# Antibody mutations against an AlpA family regulator

The target is an AlpA family phage regulatory protein from Flavobacterium sp.

Target sequence: MKPVKILRLPEVLERYGKKETSYREAMASGLVPMFVQLGGRSVGVPEHELDQVIRARIAGLSDDEIRKLVTRIHEERARIAAELIGGAA

Starting antibody Fv, numbered sequentially along each chain: VH: QVQLQESGPGLVKPSQTLSLSCTVSGGSIKSSWSQWSWIRQYPGKGLEWIGYIYGPEFSVYNPSLKSRITISQHTSENQFSLKLNSVTVADTAVYYCARKEFLLGEPPTVDIWGQGTMVTVSS VL: QSVLTQPPSASGSPGQSVTISCTGTSSVLGLFSGVSWYQHHPGKAPKLIISEDFNRLSGVPDRFSGSKSGNTASLTVSGLQAEDEAEYYCSSWLFSVIAVFGGGTKLTVL

Modelled complex:
């Protein structure tokens, strides 16, 4: 199993190749993964999630196909969170 | 400004399916990739998150209710819905719909809630 | 039942300070979570007052403050006013995709 890395916001924007406003617009359109809270005002994105989206764009997937990918990314987050909540009970 | 309004029956018999709709006005459910949520409040108790739909077909549900819930988007009516199967008196609550939206330049924490609708499960 | 534990009630006299606690596990209140606080007056829609542990939303009086230390989040209401009498809920958002709510605290202003 590979270690999970969370990209902090500057690194997210560097890999995405655009400014924070553009990332937030894409997020609002369902085209990139949502930020994960890291405490206080700190946010990030799991590296493997952002890389999946970037690879999908390089491969020429449509916006609709990318929205489906992003939705599945968020569903996997929900599955992991549900396991953690169930373990906390 | 976006407003949400719950609608549905106020009384449901045990073992039946509870069906609620949330009508969105002042905005479009189709053009927004938001978390369109259902939350309920038990009599004399706190709030419980039920789940949401994000995009046209992807739903996230509270694990304790997951086997009984369906949340669906109905873009032609600008609505989203909750179905809760096999209800019991324990499902008696005020049901709220809400939207959580990701605002430009801000964390995704701004909520808009409906006024709530009381649902009683009773024979 | 609730994975977030709040006291069922709290009270204070006008002008006093009251702190409402919200306790959970490191899975629910640790890294990758943001704590929100809601104010709910009966018969009205719940109102978000604090997000991401301590960020007051626009229009919320500065006598409301949030904090988080370890597995406990806190809402402090200073300078209590009669209008602060309401139910208060903490909520945790894991990975920005799953929410859990506390059981709620009924704040009475004496």
């Amino acid at each position: 199993m590979k270690p999970v890395k969370i990209l902090r916001l500057p690194e997210v924007l560097e890999r995405y190749g655009k400014k924070e406003t553009s990332y937030r617009e894409a997020m609002a359109s369902g085209l990139v993964p949502m930020f994960v809270q890291l405490g206080g005002r700190s946010v990030g994105v799991p590296e493997h999630e952002l890389d999946q989206v970037i690879r999908a764009r390089i491969a020429g997937l449509s916006d609709d196909e990318i929205r489906k990918l992003v939705t599945r990314i968020h569903e996997e987050r929900a599955r992991i969170a549900a396991e953690l909540i169930g373990g906390a009970a | 400004q976006v407003q949400l309004q719950e609608s549905g029956p106020g009384l449901v018999k045990p073992s039946q399916t509870l069906s609620l709709s949330c009508t969105v006005s002042g905005g479009s459910i189709k053009s927004s990739w938001s978390q369109w949520s259902w939350i309920r409040q038990y009599p004399g108790k706190g709030l419980e998150w039920i789940g949401y739909i994000y995009g046209p077909e992807f739903s996230v549900y509270n694990p304790s209710l997951k086997s009984r819930i369906t949340i669906s988007q109905h873009t032609s009516e600008n609505q989203f819905s909750l179905k809760l199967n096999s209800v019991t008196v324990a499902d008696t609550a005020v049901y709220y719909c809400a939207r959580k939206e990701f605002l430009l330049g801000e964390p995704p924490t701004v909520d808009i809630w409906g006024q709530g609708t009381m649902v009683t499960v009773s024979s | 039942q609730s994975v977030l534990t709040q006291p069922p009630s709290a009270s204070g006299s006008p002008g006093q300070s009251v702190t409402i606690s919200c306790t959970g596990t490191s899975s629910v209140l640790g890294l990758f979570s943001g704590v929100s606080w809601y104010q709910h007056h009966p018969g009205k829609a719940p109102k978000l007052i604090i997000s991401e542990d301590f960020n007051r939303l626009s229009g919320v009086p500065d006598r409301f403050s949030g904090s988080k230390s370890g597995n406990t989040a806190s809402l402090t209401v200073s300078g209590l006013q009669a209008e602060d009498e309401a139910e208060y809920y903490c909520s945790s958002w894991l990975f920005s995709v799953i929410a859990v709510f506390g059981g709620g605290t009924k704040l009475t202003v004496l």

All structures and outcomes here come from computation rather than measurement.

## The CDR3 loops and their neighbors

Problem: Label the variant with heavy Leu103→Phe and light Ser27→Thr, Leu94→Lys and Phe95→Met as a predicted gain, loss or neutral for binding.

Solution: Loss, with no reliable placement on the target. In the parent sequence, light Ser27, Leu94 and Phe95 together cover target Ile80, Ala81, Leu84 and Ile85. Lysine probably suits this hydrophobic helix face poorly, though any of the mutations could contribute.

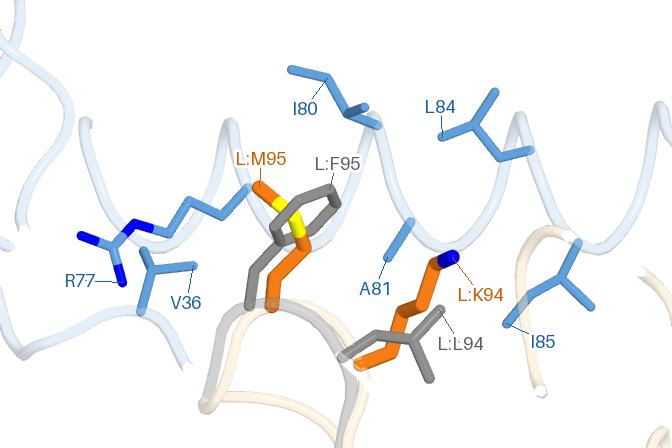
Light Phe95→Met and Leu94→Lys near target Ile80, Ala81, Leu84 and Ile85, with old side chains gray, new ones orange and target residues blue. These views use one predicted model apiece and draw its polar contacts as dashes; only those that persist from model to model count as bonds in the text.

Problem: Do heavy Leu104→Gly and light Phe95→Leu leave predicted binding intact?

Solution: Yes, and they improve it. Light Leu95 keeps the backbone hydrogen bond to target Arg77 and the packing on Ile80, trading Ala81 and Leu84 for Val36. Heavy position 104 only grazes target Arg24 either way. The branched leucine may fit better, or glycine may relax its loop. This becomes the parent sequence.

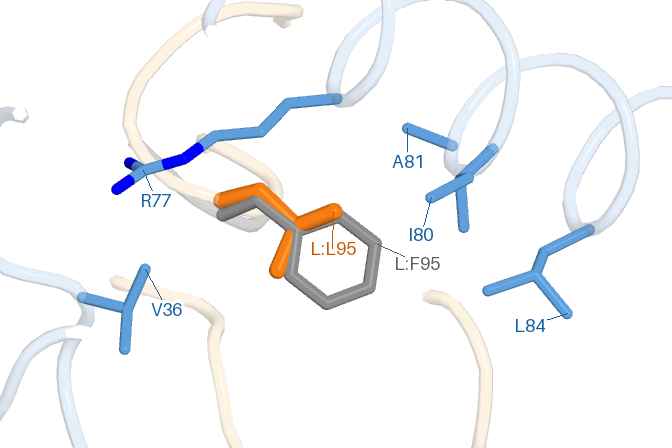
Light Phe95→Leu among target Val36, Arg77, Ile80, Ala81 and Leu84.

Problem: Would heavy Val60→Lys with light Ser33→Gln, Leu95→Gln and Ser96→Leu disrupt predicted binding?

Solution: Yes, severely, and no dependable pose emerges. Plausibly, glutamine is too polar for light Leu95's hydrophobic site, while leucine cannot replace light Ser96's hydrogen bond to the target Phe35 backbone.

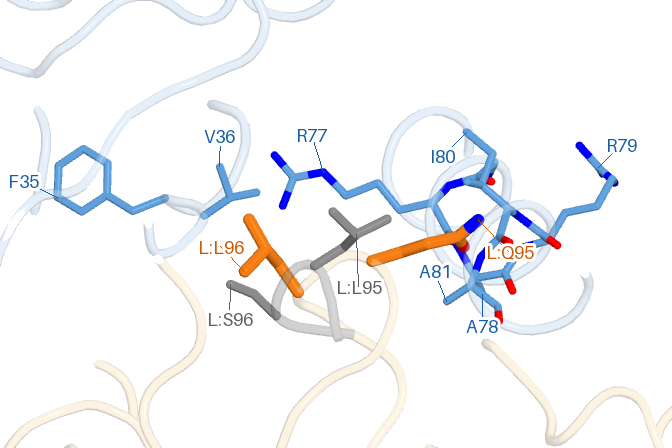
Light Ser96→Leu and Leu95→Gln, overlaid on the parent pose near target Phe35, Val36, Arg77 and Ile80.

Problem: If you tried heavy Ser32→Ile and Phe102→Leu, what predicted outcome would you anticipate?

Solution: A steep decline, leaving the pose uncertain. Heavy Ser32 has no stable contact to lose, whereas heavy Phe102 rests on target Met27, Ala28 and Met34. Methionines pack well against aromatic rings, so losing the ring is the likelier cause.

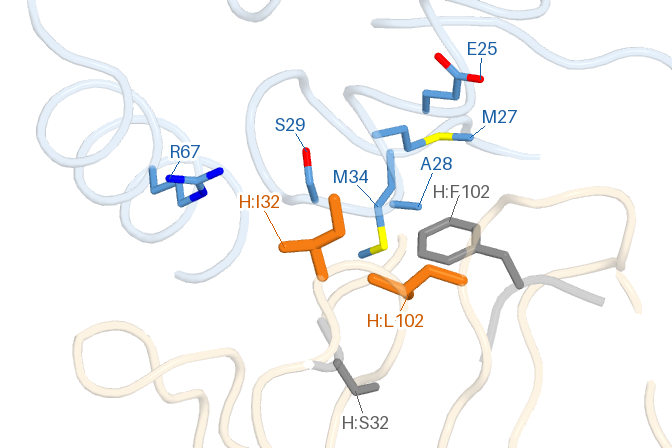
Heavy Phe102→Leu and Ser32→Ile, overlaid on the parent pose near target Met27, Ala28 and Met34.

Problem: Do heavy Gly105→Phe and light Leu31→Tyr reduce predicted binding?

Solution: Yes, greatly, and the antibody finds no convincing position. Heavy Gly105 makes no lasting contact, and light Leu31 only brushes target Gln37, Leu38 and Gly39, so the old contacts explain little.

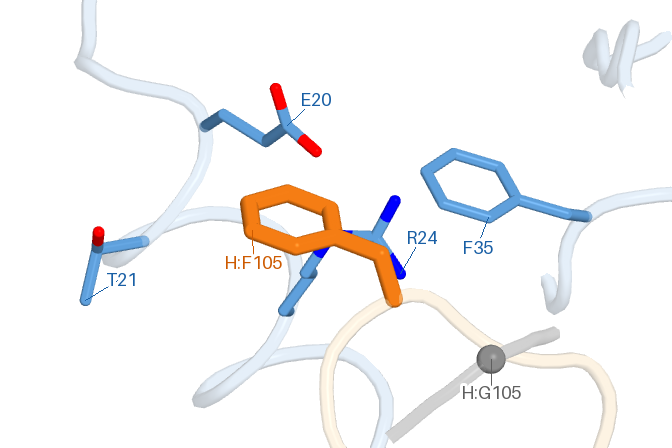
Heavy Gly105→Phe, overlaid on the parent pose near target Glu20, Arg24 and Phe35.

## Heavy CDR2 and CDR3

Problem: Label the heavy Tyr54→Gln and Val60→Leu variant as a predicted gain, loss or neutral.

Solution: Neutral. Heavy position 54 exchanges packing on target Gly30 and a hydrogen bond to Thr71 for a hydrogen bond to the Ala28 backbone. Heavy Leu60 reaches target His74 as well as Glu75. These trades apparently balance, and the parent sequence stays.

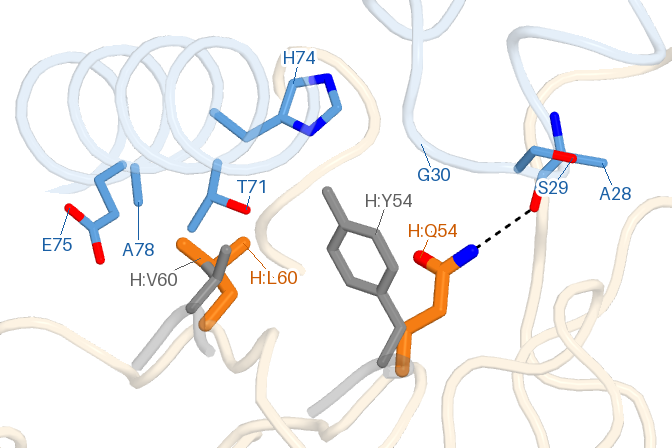
Heavy Tyr54→Gln and Val60→Leu near target Ala28, Gly30, Thr71, His74 and Glu75.

Problem: Do heavy Gly105→Phe and light Gly30→Arg leave predicted binding intact?

Solution: No, they impair it badly, and no trustworthy pose results. Neither glycine touches the target consistently. Bulky replacements might strain their loops, but the contacts offer no explanation.

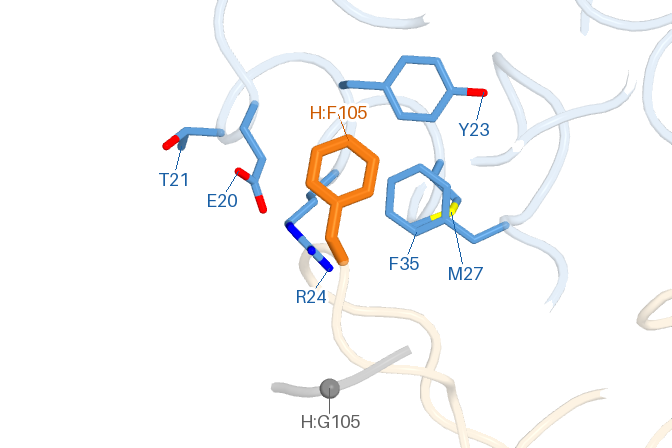
Heavy Gly105→Phe, overlaid on the parent pose near target Tyr23, Arg24, Met27 and Phe35.

Problem: Would heavy Tyr54→Gln, Val60→Leu, Gly105→Phe and Glu106→Leu disrupt predicted binding?

Solution: No, they greatly enhance it. Heavy Leu106 gives up a salt bridge to target Arg24 and packs on Val43. Heavy Phe105 hydrogen-bonds to target Arg24 through its backbone, and heavy Trp33 settles against target Arg24, Glu25 and Ala28.

The first two mutations were neutral as a pair, which points to the CDR3 changes, at least in this combination. Since heavy Phe105 fared badly twice beside Glu106, it may need the neighboring leucine. All four enter the parent sequence.

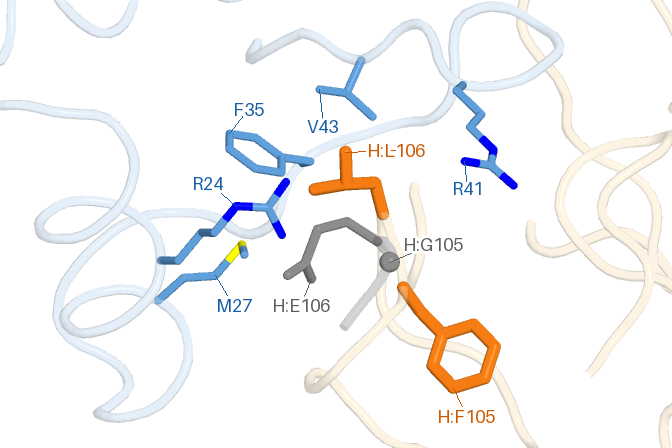
Heavy Glu106→Leu and Gly105→Phe near target Arg24, Phe35, Arg41 and Val43.

## Around target Ala28

Problem: What predicted outcome would you anticipate from heavy Trp33→Asp and Phe102→Leu?

Solution: A decline. Heavy Asp33 merely skims target Ala28, where tryptophan covered Arg24, Glu25 and Ala28. Heavy Leu102 packs on target Ala28 instead of Met27 and Met34. The smaller side chains probably leave this surface underfilled.

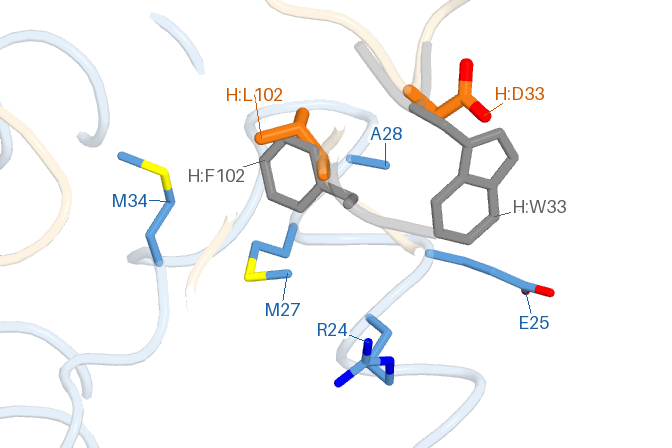
Heavy Phe102→Leu and Trp33→Asp near target Arg24, Glu25, Met27, Ala28 and Met34.

Problem: Do heavy Ser32→Leu and Phe102→Met reduce predicted binding?

Solution: Yes, they reduce it. Heavy Leu32 remains at the fringe of the interface. Heavy Met102 keeps target Met27 and adds Ala28 but misses Met34, suggesting that hydrophobicity alone cannot replace the ring.

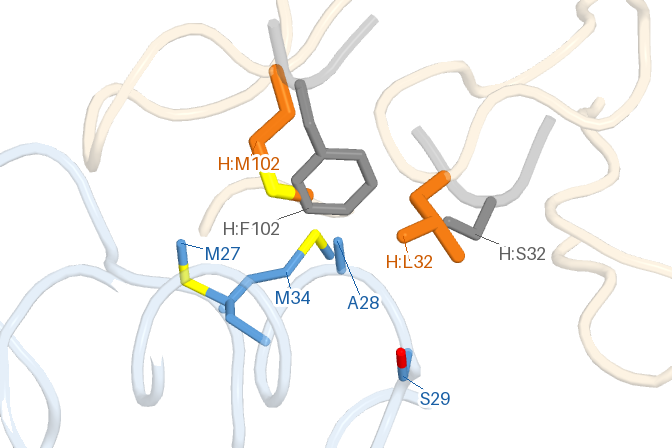
Heavy Phe102→Met and Ser32→Leu near target Met27, Ala28, Ser29 and Met34.

Problem: Label the heavy Ser32→Ile and Phe58→Ser variant as a predicted gain, loss or neutral.

Solution: Gain. Heavy Ile32 turns a glancing contact with target Ala28 into hydrophobic packing, while heavy position 58 leaves target Arg67 and just reaches Thr71. Either could help, and both join the parent sequence. This strengthens the suspicion that heavy Phe102→Leu caused the earlier decline with Ile32.

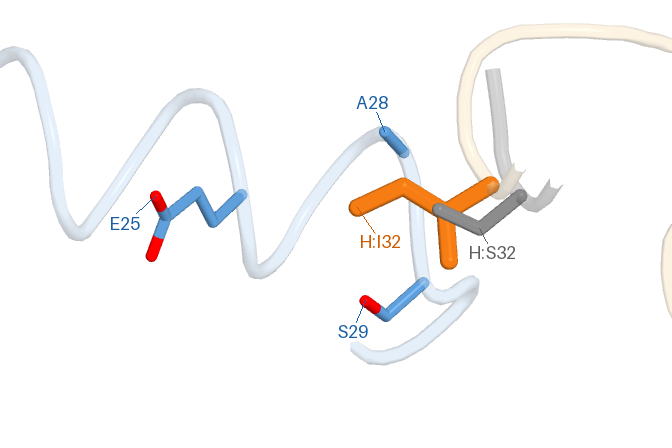
Heavy Ser32→Ile beside target Glu25, Ala28 and Ser29.

## Around the target strand and long helix

Problem: Do light Gly34→Asp and Ser96→Gly leave predicted binding intact?

Solution: No, they impair it sharply. Light Asp34 packs against target Gln37, but light Gly96 loses the hydrogen bond to the target Phe35 backbone. Light Asp53 and Phe54 also let go of target Gly40. The missing serine hydroxyl probably matters, though aspartate may share the responsibility.

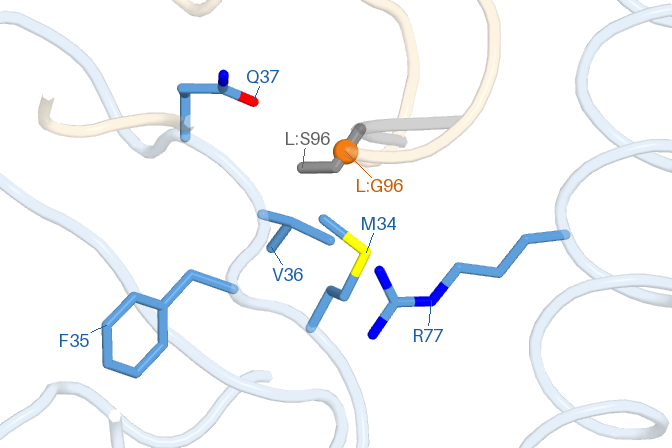
Light Ser96→Gly near target Met34, Phe35, Gln37 and Arg77.

Problem: Would heavy Gly55→Ala and Pro107→Ile with light Leu31→Tyr and Leu95→Phe disrupt predicted binding?

Solution: No, binding looks undisturbed. Light Phe95 regains target Ala81 and Leu84 at the expense of Val36, and light Tyr31 keeps target Leu38. Heavy position 107 shifts from target Gln37 to Phe35, while heavy Ala55 grazes target Ala28. These look like even exchanges, and the parent sequence stays.

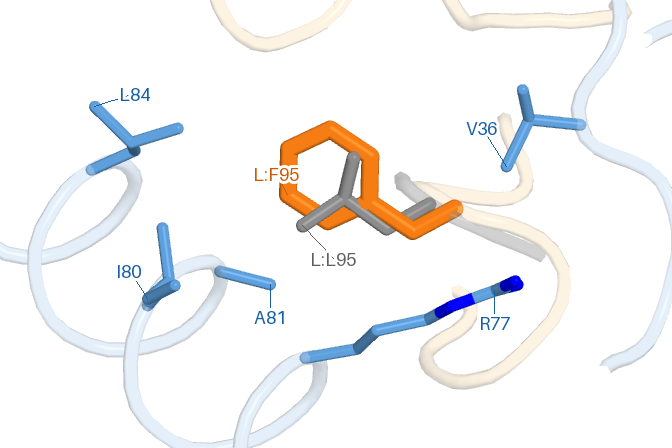
Light Leu95→Phe among target Val36, Arg77, Ile80, Ala81 and Leu84.

Problem: If you tried heavy Pro108→Tyr with light Ser33→Asn, Asn55→Gly and Ile98→Phe, what would you expect the prediction to show?

Solution: A decline. Heavy Tyr108 retains target Met34, but light Gly55 forfeits a hydrogen bond to target Arg41. Light Phe98 leaves target Ala78 for Ala82 and Ile85, keeping Ala81. The cause is unclear, since an earlier improved variant also lost that hydrogen bond.

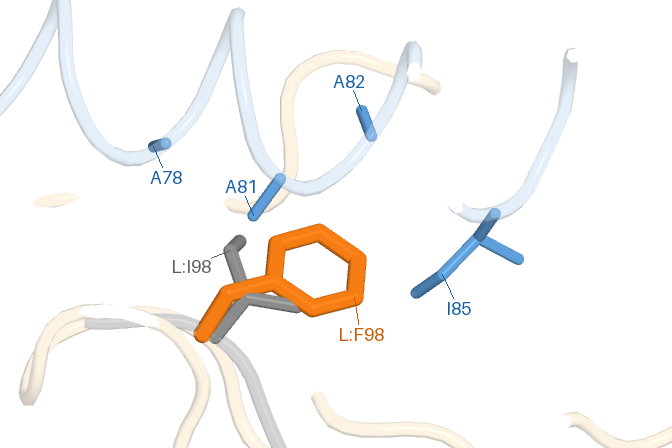
Light Ile98→Phe along target Ala78, Ala81, Ala82 and Ile85.

Problem: Do light Leu31→Tyr and Gly34→Asp reduce predicted binding?

Solution: Yes, they reduce it. Light Tyr31 loosens on target Leu38, light Asp34 presses on target Gln37, and the target Gly40 contacts vanish. The neutral variant with Tyr31 also lost those contacts, so aspartate is the stronger suspect, perhaps placing charge in a tight space.

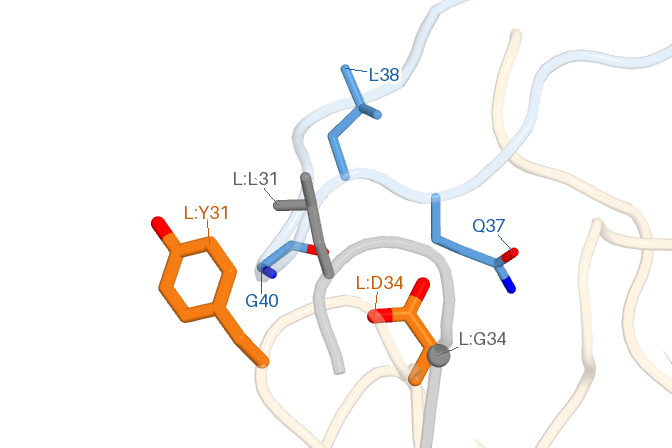
Light Gly34→Asp and Leu31→Tyr near target Gln37, Leu38 and Gly40.

Problem: Label the heavy Phe102→Ile and Phe105→Trp variant as a predicted gain, loss or neutral.

Solution: A large loss. Heavy Ile102 keeps target Ala28 but loses both methionines. Heavy Trp105 lies against target Arg41, away from the Leu9, Glu20, Arg24 and Phe35 site that phenylalanine fills. Tryptophan may be too large there, although the two effects cannot be separated.

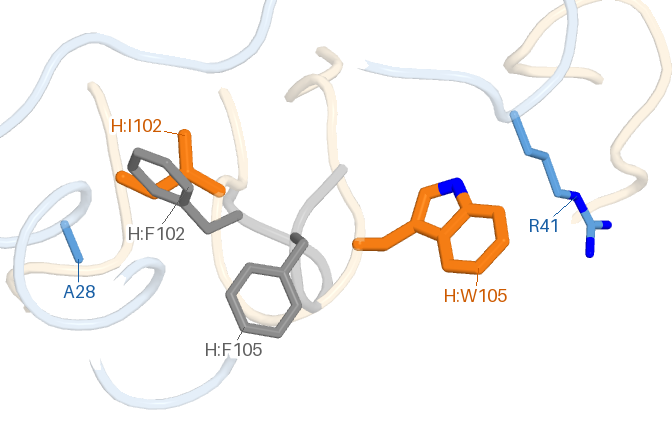
Heavy Phe105→Trp and Phe102→Ile near target Ala28 and Arg41, with the parent overlaid on the new pose.

## The whole interface

The best design carries heavy Ser32→Ile, Tyr54→Gln, Phe58→Ser, Val60→Leu, Leu104→Gly, Gly105→Phe and Glu106→Leu, plus light Phe95→Leu. It is predicted to bind far better than the start, with moderate confidence in the interface.

Final sequence: VH: QVQLQESGPGLVKPSQTLSLSCTVSGGSIKSIWSQWSWIRQYPGKGLEWIGYIQGPESSLYNPSLKSRITISQHTSENQFSLKLNSVTVADTAVYYCARKEFLGFLPPTVDIWGQGTMVTVSS VL: QSVLTQPPSASGSPGQSVTISCTGTSSVLGLFSGVSWYQHHPGKAPKLIISEDFNRLSGVPDRFSGSKSGNTASLTVSGLQAEDEAEYYCSSWLLSVIAVFGGGTKLTVL

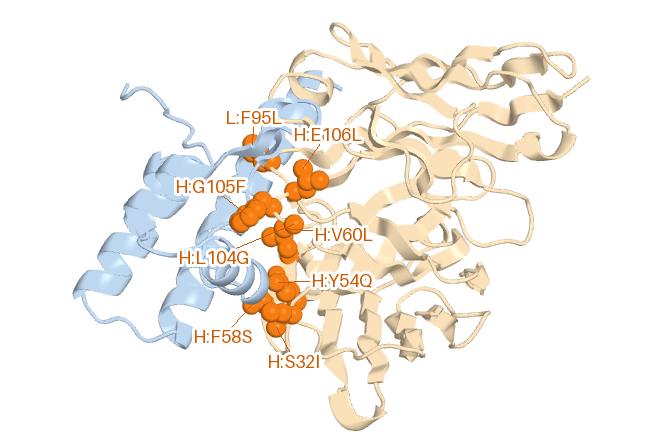
The final complex, with the target pale blue, the binder pale orange and side chains that differ from the start as orange spheres.

The predictions favor broad hydrophobic coverage. On the heavy chain, that means Phe102 over target Met27 and Met34, Trp33 and Ile32 around target Ala28, and Phe105 by target Leu9 and Phe35. Phe105 is favored alongside Leu106, even at the cost of a salt bridge.

On the light chain, they favor nonpolar residues at 94, 95, 97 and 98 along the target helix from His74 to Ile85, with leucine or phenylalanine at 95. Light Ser96 supplies a small hydrogen-bonding side chain for the target Phe35 backbone.

Although no mutation was tested alone, the predictions argue against replacing heavy Phe102, Trp33 or light Ser96, enlarging heavy Phe105, putting polar residues at light 94 or 95, and placing aspartate at light 34.